A helical protein face rich in alanine, glycine, valine and leucine poses an awkward chemical problem. Its small and greasy side chains offer little to hydrogen-bond with, while the lysines, glutamines and acids around them are costly to strip of water. A binder has to cover the former and still satisfy the latter.

Our target was such a surface, on a ribosomal protein eL8/eL30/eS12/Gadd45 domain-containing protein from Sporomusaceae, and the binder was an antibody Fv. All the structures were computed, and every effect on binding was read from those models, with nothing measured.

The target sequence: MKQQKVVSALGLAQKAGKIISGEFAVEKAIRSRRVKLLLVAKDSSENTKKAYRNMAEFYKIPLYEILSREVLGSCIGKHNRAALAIVDEGFKQVIDSALSDC

The starting Fv: VH: EVQLVESGGGVVQPGGSLRLSCVASGFTSRRDLMNWVRQAPGKGLEWVAFVLNFADTKYYAESVRGRFTISRDDSKNTVFLQMDSLRPEDTAIYYCAKGSILGDEGLFDAGFHHWGQGTLVTVSS VL: QSALTQPASVSGSPGQSITISCTGTTSDIGLYFLVSWYQQHPGKAPKAIIFDDSKRPSGISNRFSGSKFGNTASLTISGLQAEDEADYYCAADDSKDAALFGGGTKVTVL

Co-folded model of the target and the binder:
Amino acid sequence: MKQQKVVSALGLAQKAGKIISGEFAVEKAIRSRRVKLLLVAKDSSENTKKAYRNMAEFYKIPLYEILSREVLGSCIGKHNRAALAIVDEGFKQVIDSALSDC
Amino acid sequence: EVQLVESGGGVVQPGGSLRLSCVASGFTSRRDLMNWVRQAPGKGLEWVAFVLNFADTKYYAESVRGRFTISRDDSKNTVFLQMDSLRPEDTAIYYCAKGSILGDEGLFDAGFHHWGQGTLVTVSS
Amino acid sequence: QSALTQPASVSGSPGQSITISCTGTTSDIGLYFLVSWYQQHPGKAPKAIIFDDSKRPSGISNRFSGSKFGNTASLTISGLQAEDEADYYCAADDSKDAALFGGGTKVTVL
């Protein structure tokens, strides 16, 4: 149930245009301070996870390592994605709520 | 209890315009997902559009994109659907339907929990 | 071009149990998307009877139950009664639409 609620919220956020995906686009959004929440797939490579953890720490972005690359991609209608960046405070709060109730 | 009342339906010619309203009463929230869902005579349900005010987001089914505009006035608890360039295939009962991003258990609540009784739009020559 | 597939009609006698299926693709119905069910009597607005795959809104009889396995959601009506005669629609999110409805199933009580 928690995973399904998170997936539903991500799908809605994508329809709203509040999800950025793709390595270059996510990094650009982080550096421009647009990112409110960062989700990194648990099955991403250790180098990838380390890179996102370092960026999130520097830019003070909350980060969750959750789900898989396949799940993150599919919930926004795309192939595998190592990370999703949420660029809206409202959707960050919805996703936080879905994660914290478990 | 939440109640939804639609109005503004009527008969119009192809190419005409109508503006539908949906007034909500009872407990509502800026985080409510407000939708229009339509049903052509003798047919099934078709989602049309939603609006989320907290993210200033509007989203449309492909069949109406560019012709219909959804909006919401939180001060009046009213959702609008401006329908332009109407076609005969837009003939339907239009329902206002409410979902919630924070549901009964404090989580995102998928689905349409509250429905109005609908307003009929007929597009014919 | 995705659609949720429901049977056009299902019938049963009073007291029996019937099941309505709702089948989609993995991107429509699967482990990641939540399914809801709506009952519609003739001339009336739809009413939610199941949400989040298996939950019932307040006021909905426990004769209605929902389940999901793989790409198929199911609505079961036990102890079928005359007032259950209605159209039933499943719905789920997909990547393009906020809701994708099934075509509807007419339930007839014999």
């Amino acid at each position: 149930m928690k995973q399904q609620k998170v997936v539903s919220a991500l799908g809605l956020a994508q329809k709203a245009g509040k999800i950025i995906s793709g390595e270059f686009a996510v990094e650009k959004a982080i550096r421009s301070r647009r990112v409110k929440l960062l989700l990194v797939a648990k099955d991403s490579s250790e180098n990838t996870k380390k890179a996102y953890r370092n960026m999130a720490e520097f830019y003070k972005i909350p980060l969750y390592e959750i789900l898989s690359r396949e799940v993150l991609g599919s919930c926004i209608g795309k192939h595998n994605r190592a990370a999703l960046a949420i660029v809206d405070e409202g959707f960050k709060q919805v996703i936080d709520s879905a994660l914290s109730d478990c | 209890e939440v109640q939804l009342v639609e109005s503004g339906g009527g008969v119009v010619q192809p190419g005409g315009s109508l503006r539908l309203s949906c007034v909500a009463s009872g407990f509502t929230s800026r985080r409510d997902l407000m939708n229009w869902v339509r049903q052509a005579p003798g047919k099934g349900l078709e989602w049309v559009a939603f609006v989320l005010n907290f993210a200033d987001t509007k989203y449309y089914a492909e069949s109406v994109r560019g012709r219909f505009t959804i909006s919401r006035d939180d001060s009046k608890n009213t959702v609008f659907l401006q329908m332009d360039s109407l076609r005969p295939e837009d003939t339907a009962i239009y329902y206002c339907a409410k979902g919630s991003i924070l549901g009964d258990e404090g989580l995102f609540d998928a689905g349409f929990h509250h429905w109005g009784q609908g307003t009929l739009v007929t597009v014919s020559s | 071009q995705s659609a949720l597939t429901q049977p056009a009609s299902v019938s049963g006698s009073p007291g029996q149990s019937i099941t309505i299926s709702c089948t989609g693709t993995t991107s429509d119905i699967g482990l990641y998307f939540l399914v809801s069910w709506y009952q519609q009597h003739p001339g009336k607005a739809p009413k939610a009877i199941i949400f989040d795959d298996s939950k019932r809104p307040s006021g909905i009889s426990n004769r209605f139950s929902g389940s999901k396995f793989g790409n198929t959601a199911s609505l079961t009506i036990s102890g079928l009664q005359a007032e259950d005669e209605a159209d039933y629609y499943c719905a789920a999110d997909d990547s393009k639409d906020a809701a994708l409805f099934g075509g509807g199933t007419k339930v007839t009580v014999l």

Residues are numbered sequentially along each chain, not by an antibody scheme. H: marks the heavy chain, L: the light chain, and residues without a prefix belong to the target.

In the starting model, heavy-chain side chains covered L12, A16, G90, F91 and V94. The light chain lay along Q4, K5, V7 and V71, and L:D93 formed a salt bridge with K15. A script chose the substitutions, and each round was built on, and compared with, the best design so far, the incumbent.

We began with L:F33->K in CDR-L1. In silico, its affinity improved over the starting design. The phenylalanine had only grazed V7, whereas the lysine settled against it, plausibly because a flexible hydrocarbon stem could reach the valine while leaving its charge in water. L:D93 also gained a hydrogen bond to S8, although H:R31 lost its bond to Q93. This variant became the incumbent.

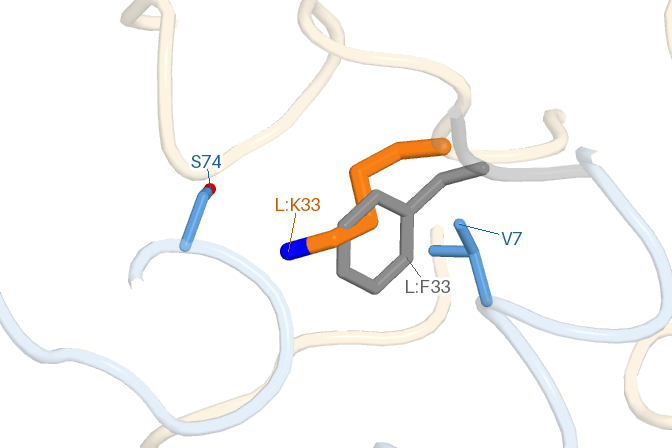
L:F33->K beside V7 and S74, with the old side chain gray, the new one orange and the target's residues blue. Only one of the repeated predictions is pictured each time, with dashes for its possible hydrogen bonds; the description keeps to bonds found in a majority of the models.

Next came L:L31->R, in the same loop, and the modelled interface bound about as well as before. The leucine had rested against E70 and S74. The arginine gave that up for a backbone hydrogen bond to Q4, while L:Y32 lost a bond to Q3. It looked like an even trade, and the leucine stayed.

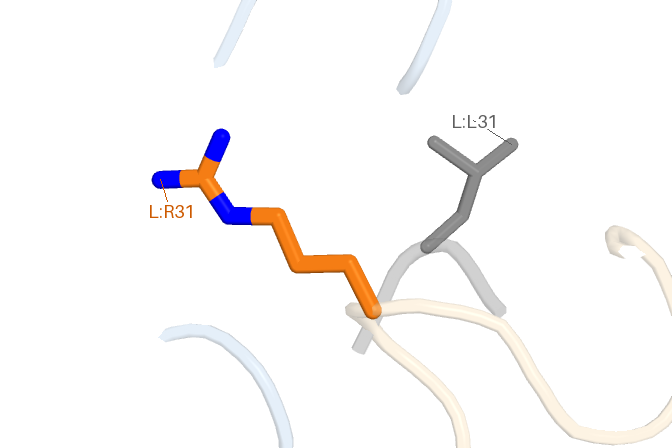
L:L31->R, with the old binder laid onto the new pose and no target residue near enough to be drawn.

With H:L52->Y/H:F108->A/L:D94->L, predicted binding deteriorated sharply. The variant could not be placed reliably on the target, so we had only the old contacts to reason from: H:L52 against F91, H:F108 against S8, and a backbone hydrogen bond between L:D94 and K15. Removing a large ring from CDR-H3 could have left a hollow, but any of the substitutions might have been responsible.

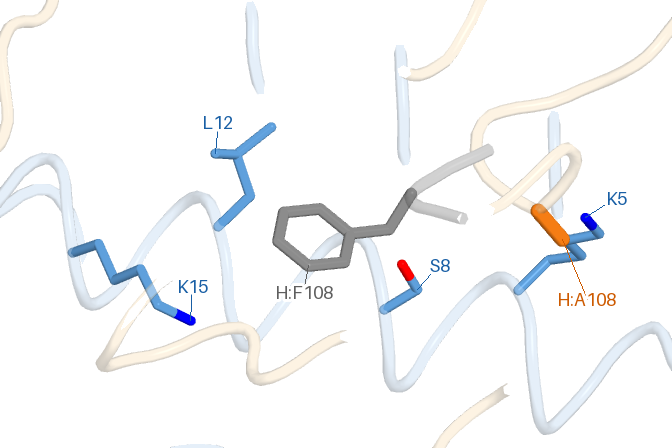
H:F108->A laid onto the earlier design's pose, with K5, S8, L12 and K15.

Relative to the incumbent, H:I101->K made the predicted interaction weaker. This CDR-H3 isoleucine had sat against L12 and V94, and with lysine there the docking became uncertain. A charge was presumably a poor replacement for branched hydrocarbon between such nonpolar neighbours. The isoleucine was retained.

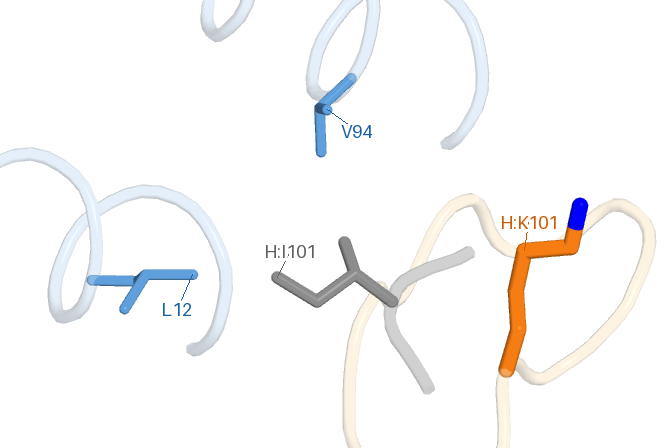
H:I101->K laid onto the earlier design's pose, with L12 and V94.

For H:F54->W/H:T57->S/L:S95->I, the computed effect on binding was favorable. In CDR-H2, the tryptophan kept the phenylalanine's contact with G90 and F91, let go of V94, and added a hydrogen bond to D88, which an indole can donate and a phenyl ring cannot. The serine stayed against A16 and now hydrogen-bonded to its backbone and to K18. In CDR-L3, the isoleucine lay against G77, which the old serine had merely brushed. H:R31 also recovered its bond to Q93. We could not divide the credit, and all three substitutions went forward.

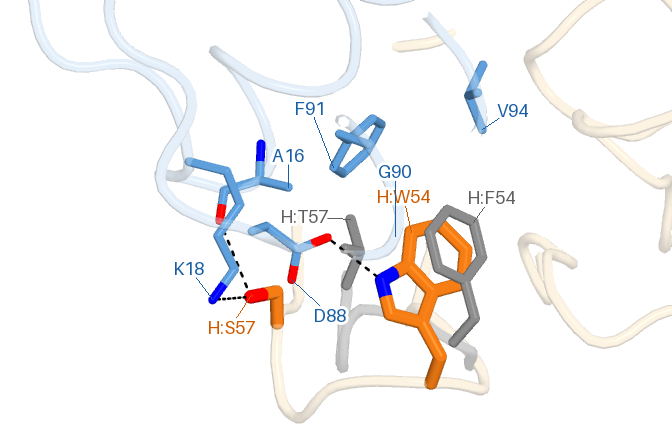
H:F54->W/H:T57->S with A16, K18, D88, G90, F91 and V94.

The predicted affinity conferred by L:Y32->E roughly equalled the incumbent's. The tyrosine had spread across Q3, V7 and V71, while the glutamate held only a hydrogen bond to Q3. Elsewhere, H:D109 picked up a salt bridge with K5. Either the new contacts compensated or the ring had contributed less than its size suggested. The incumbent stood.

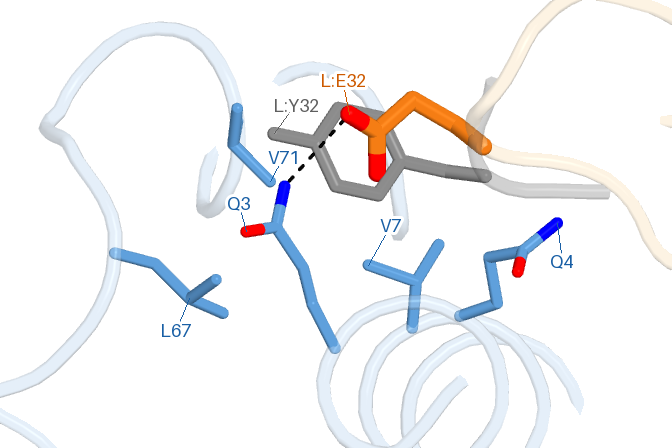
L:Y32->E with Q3, Q4, V7, L67 and V71.

We then tried H:R31->G/H:Y59->R/L:I95->R, whose affinity declined steeply in silico. No trustworthy complex emerged. Previously, H:R31 had contacted G90 and bonded to Q93, H:Y59 had lain along K15, and L:I95 had covered G77. Stripping one side chain away and bringing positive charges near K15 were both plausible liabilities, but this round could not separate them.

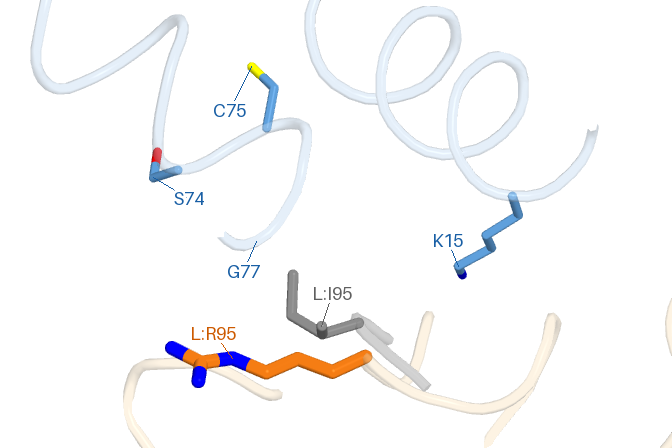
L:I95->R with K15, S74, C75 and G77.

For H:L33->Y/H:S57->K/L:L34->F, the interface was predicted to bind far worse, and the model settled on no dependable arrangement. H:L33 had touched L12, L:L34 had fitted against Q4 and K5, and H:S57 had bonded to A16 and K18. Every replacement was larger, so crowding was a reasonable suspicion, as was repulsion between the new lysine and K18. None was kept.

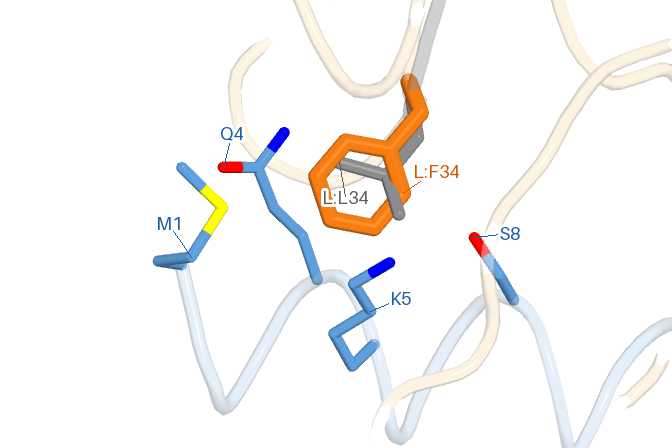
L:L34->F with M1, Q4, K5 and S8.

With H:I101->P, binding probably deteriorated a great deal, according to the prediction. In this incumbent the isoleucine lay against F91 and V94, and the proline variant had no well-defined position on the target. Proline is nonpolar, but it is short and constrains the backbone. Taken with the lysine result, this suggested that the site needed hydrophobic reach and an undisturbed loop.

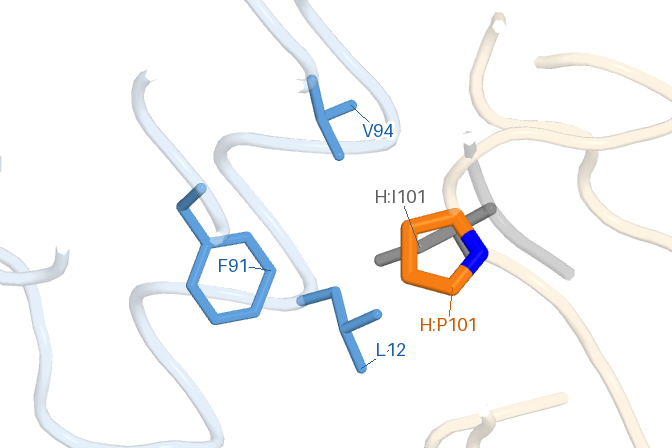
H:I101->P with L12, F91 and V94.

H:R31->Y, in CDR-H1, made the modelled interaction much stronger than the incumbent's. The arginine had touched G90 and hydrogen-bonded to Q93. The tyrosine lay against both, initially without that bond, and H:W54 came into closer contact with D88. Glycine leaves a flat, open spot on a helix, and a rigid ring probably covered it better than a mobile, charged chain. The tyrosine was carried forward.

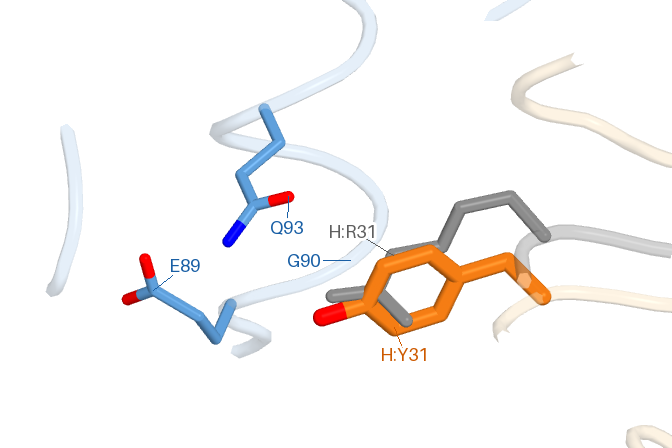
H:R31->Y with E89, G90 and Q93.

The computed effect of H:L107->S/L:L31->R/L:Y32->G on binding was unfavorable. H:L107 had only skimmed K5 and S97, and the serine made no lasting contact. The arginine reached S74 and bonded to its backbone, where the leucine had lately had no stable partner. The glycine surrendered most of the tyrosine's coverage of Q3, Q4, V7 and V71. New hydrogen bonds appeared from L:L34 to S8 and from L:K68 to Q4, while H:F108 lost its backbone bond to K5. These mixed changes identified no single cause, and the incumbent remained.

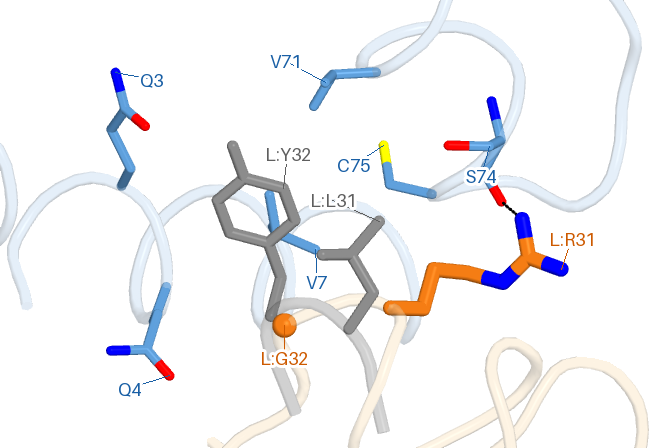
L:Y32->G/L:L31->R with Q3, Q4, V7, V71, S74 and C75.

The predicted affinity conferred by H:D109->N/L:Y32->G/L:I95->V exceeded the incumbent's. Neither residue at H:109 held a steady target contact, and the valine kept the isoleucine's place against G77. The glycine again gave up the ring's contacts, and H:F108 again lost its bond to K5, but this time L:L31 moved onto V7, S74 and C75. Removing the ring may have let the neighbouring leucine close in, though no substitution was tested alone. The set was adopted.

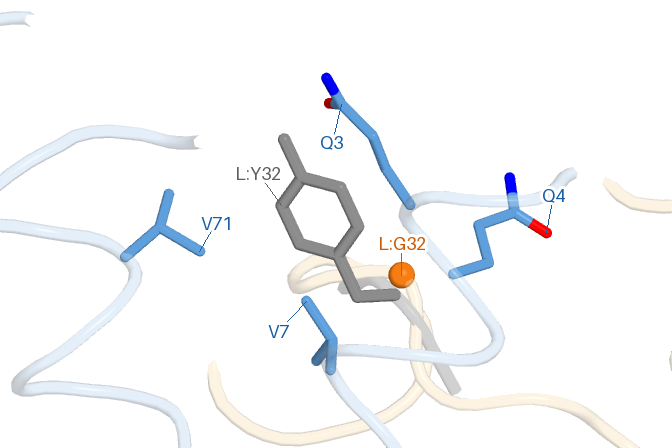
L:Y32->G with Q3, Q4, V7 and V71.

On that background we revisited L:L31->R, and in silico its affinity declined. Where the leucine had nestled against V7, S74 and C75, the arginine only glanced off V7 and S74. The same substitution had been neutral while L:Y32 was present. The likely difference was that the leucine now had a largely nonpolar patch to cover, and so more to lose. It stayed.

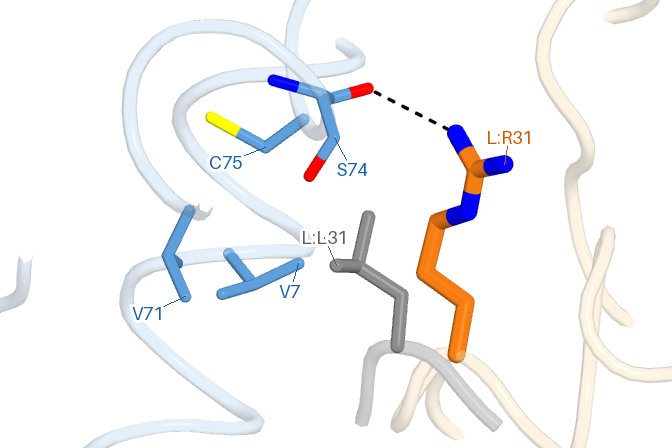
L:L31->R with V7, V71, S74 and C75.

For H:F50->Y, the interface was computed to bind far worse. The phenylalanine, in CDR-H2, had been set among L12, K15 and A16, and the tyrosine variant could not be docked with any certainty. The only addition was a hydroxyl, which presumably found neither room nor a hydrogen-bonding partner there. We kept the phenylalanine.

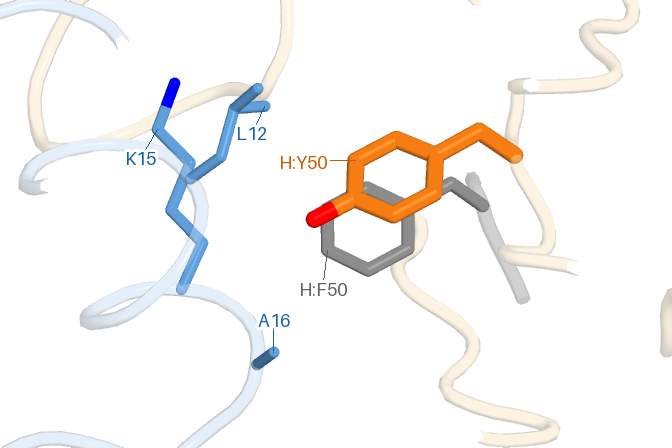
H:F50->Y with L12, K15 and A16.

With H:Y31->E, predicted binding fell sharply. The tyrosine had covered G90 and Q93 and, by now, also hydrogen-bonded to Q93. The glutamate kept no persistent contact, and H:I101 shifted from G90 toward L12. Losing the ring probably mattered, and a carboxylate may also have been unwelcome near E89. The tyrosine remained.

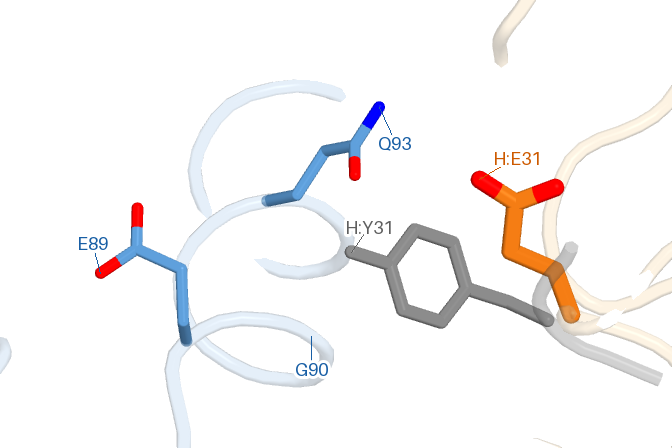
H:Y31->E with E89, G90 and Q93.

The best design overall was therefore the one from the twelfth round, carrying H:R31->Y/H:F54->W/H:T57->S/H:D109->N/L:Y32->G/L:F33->K/L:S95->V. Its interface was modelled with confidence, and it was predicted to bind far better than the start.

The final Fv: VH: EVQLVESGGGVVQPGGSLRLSCVASGFTSRYDLMNWVRQAPGKGLEWVAFVLNWADSKYYAESVRGRFTISRDDSKNTVFLQMDSLRPEDTAIYYCAKGSILGDEGLFNAGFHHWGQGTLVTVSS VL: QSALTQPASVSGSPGQSITISCTGTTSDIGLGKLVSWYQQHPGKAPKAIIFDDSKRPSGISNRFSGSKFGNTASLTISGLQAEDEADYYCAADDVKDAALFGGGTKVTVL

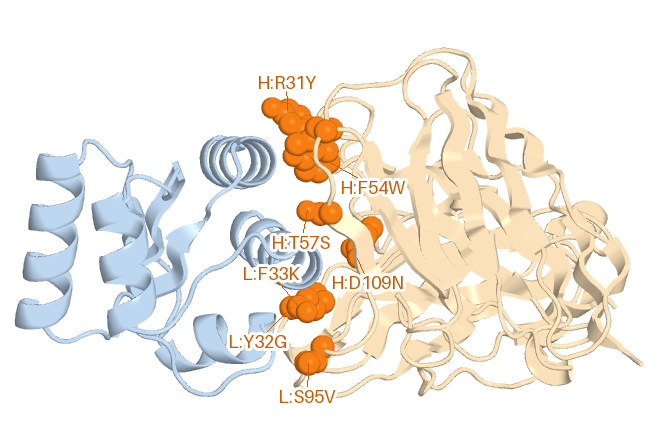
The whole final complex, with the target pale blue, the binder pale orange and the side chains that differ from the start as orange spheres.

So what did this target want? The predictions favored a nonpolar centre, with phenylalanine at H:50 against L12 and A16 and isoleucine at H:101 against F91. They favored tyrosine at H:31 over G90 and Q93, and on the light chain a lysine at L:33 against V7, with leucine at L:31 once L:32 was glycine. Less certain, because they arrived together with other changes, were that glycine, tryptophan at H:54 bonding to D88, a small hydroxyl at H:57 by A16, and a branched aliphatic residue at L:95 over G77. H:F108, H:Y59, L:L34 and the salt bridge from L:D93 to K15 also carried the modelled interface, though none was tested alone.

The predictions argued against lysine or proline at H:101, an added hydroxyl at H:50, an acid at H:31, and arginine at L:31 where leucine was already well seated. On the whole they favored close-fitting hydrocarbon and aromatic rings over the nonpolar patches, with polar groups placed where they could find a partner or reach water.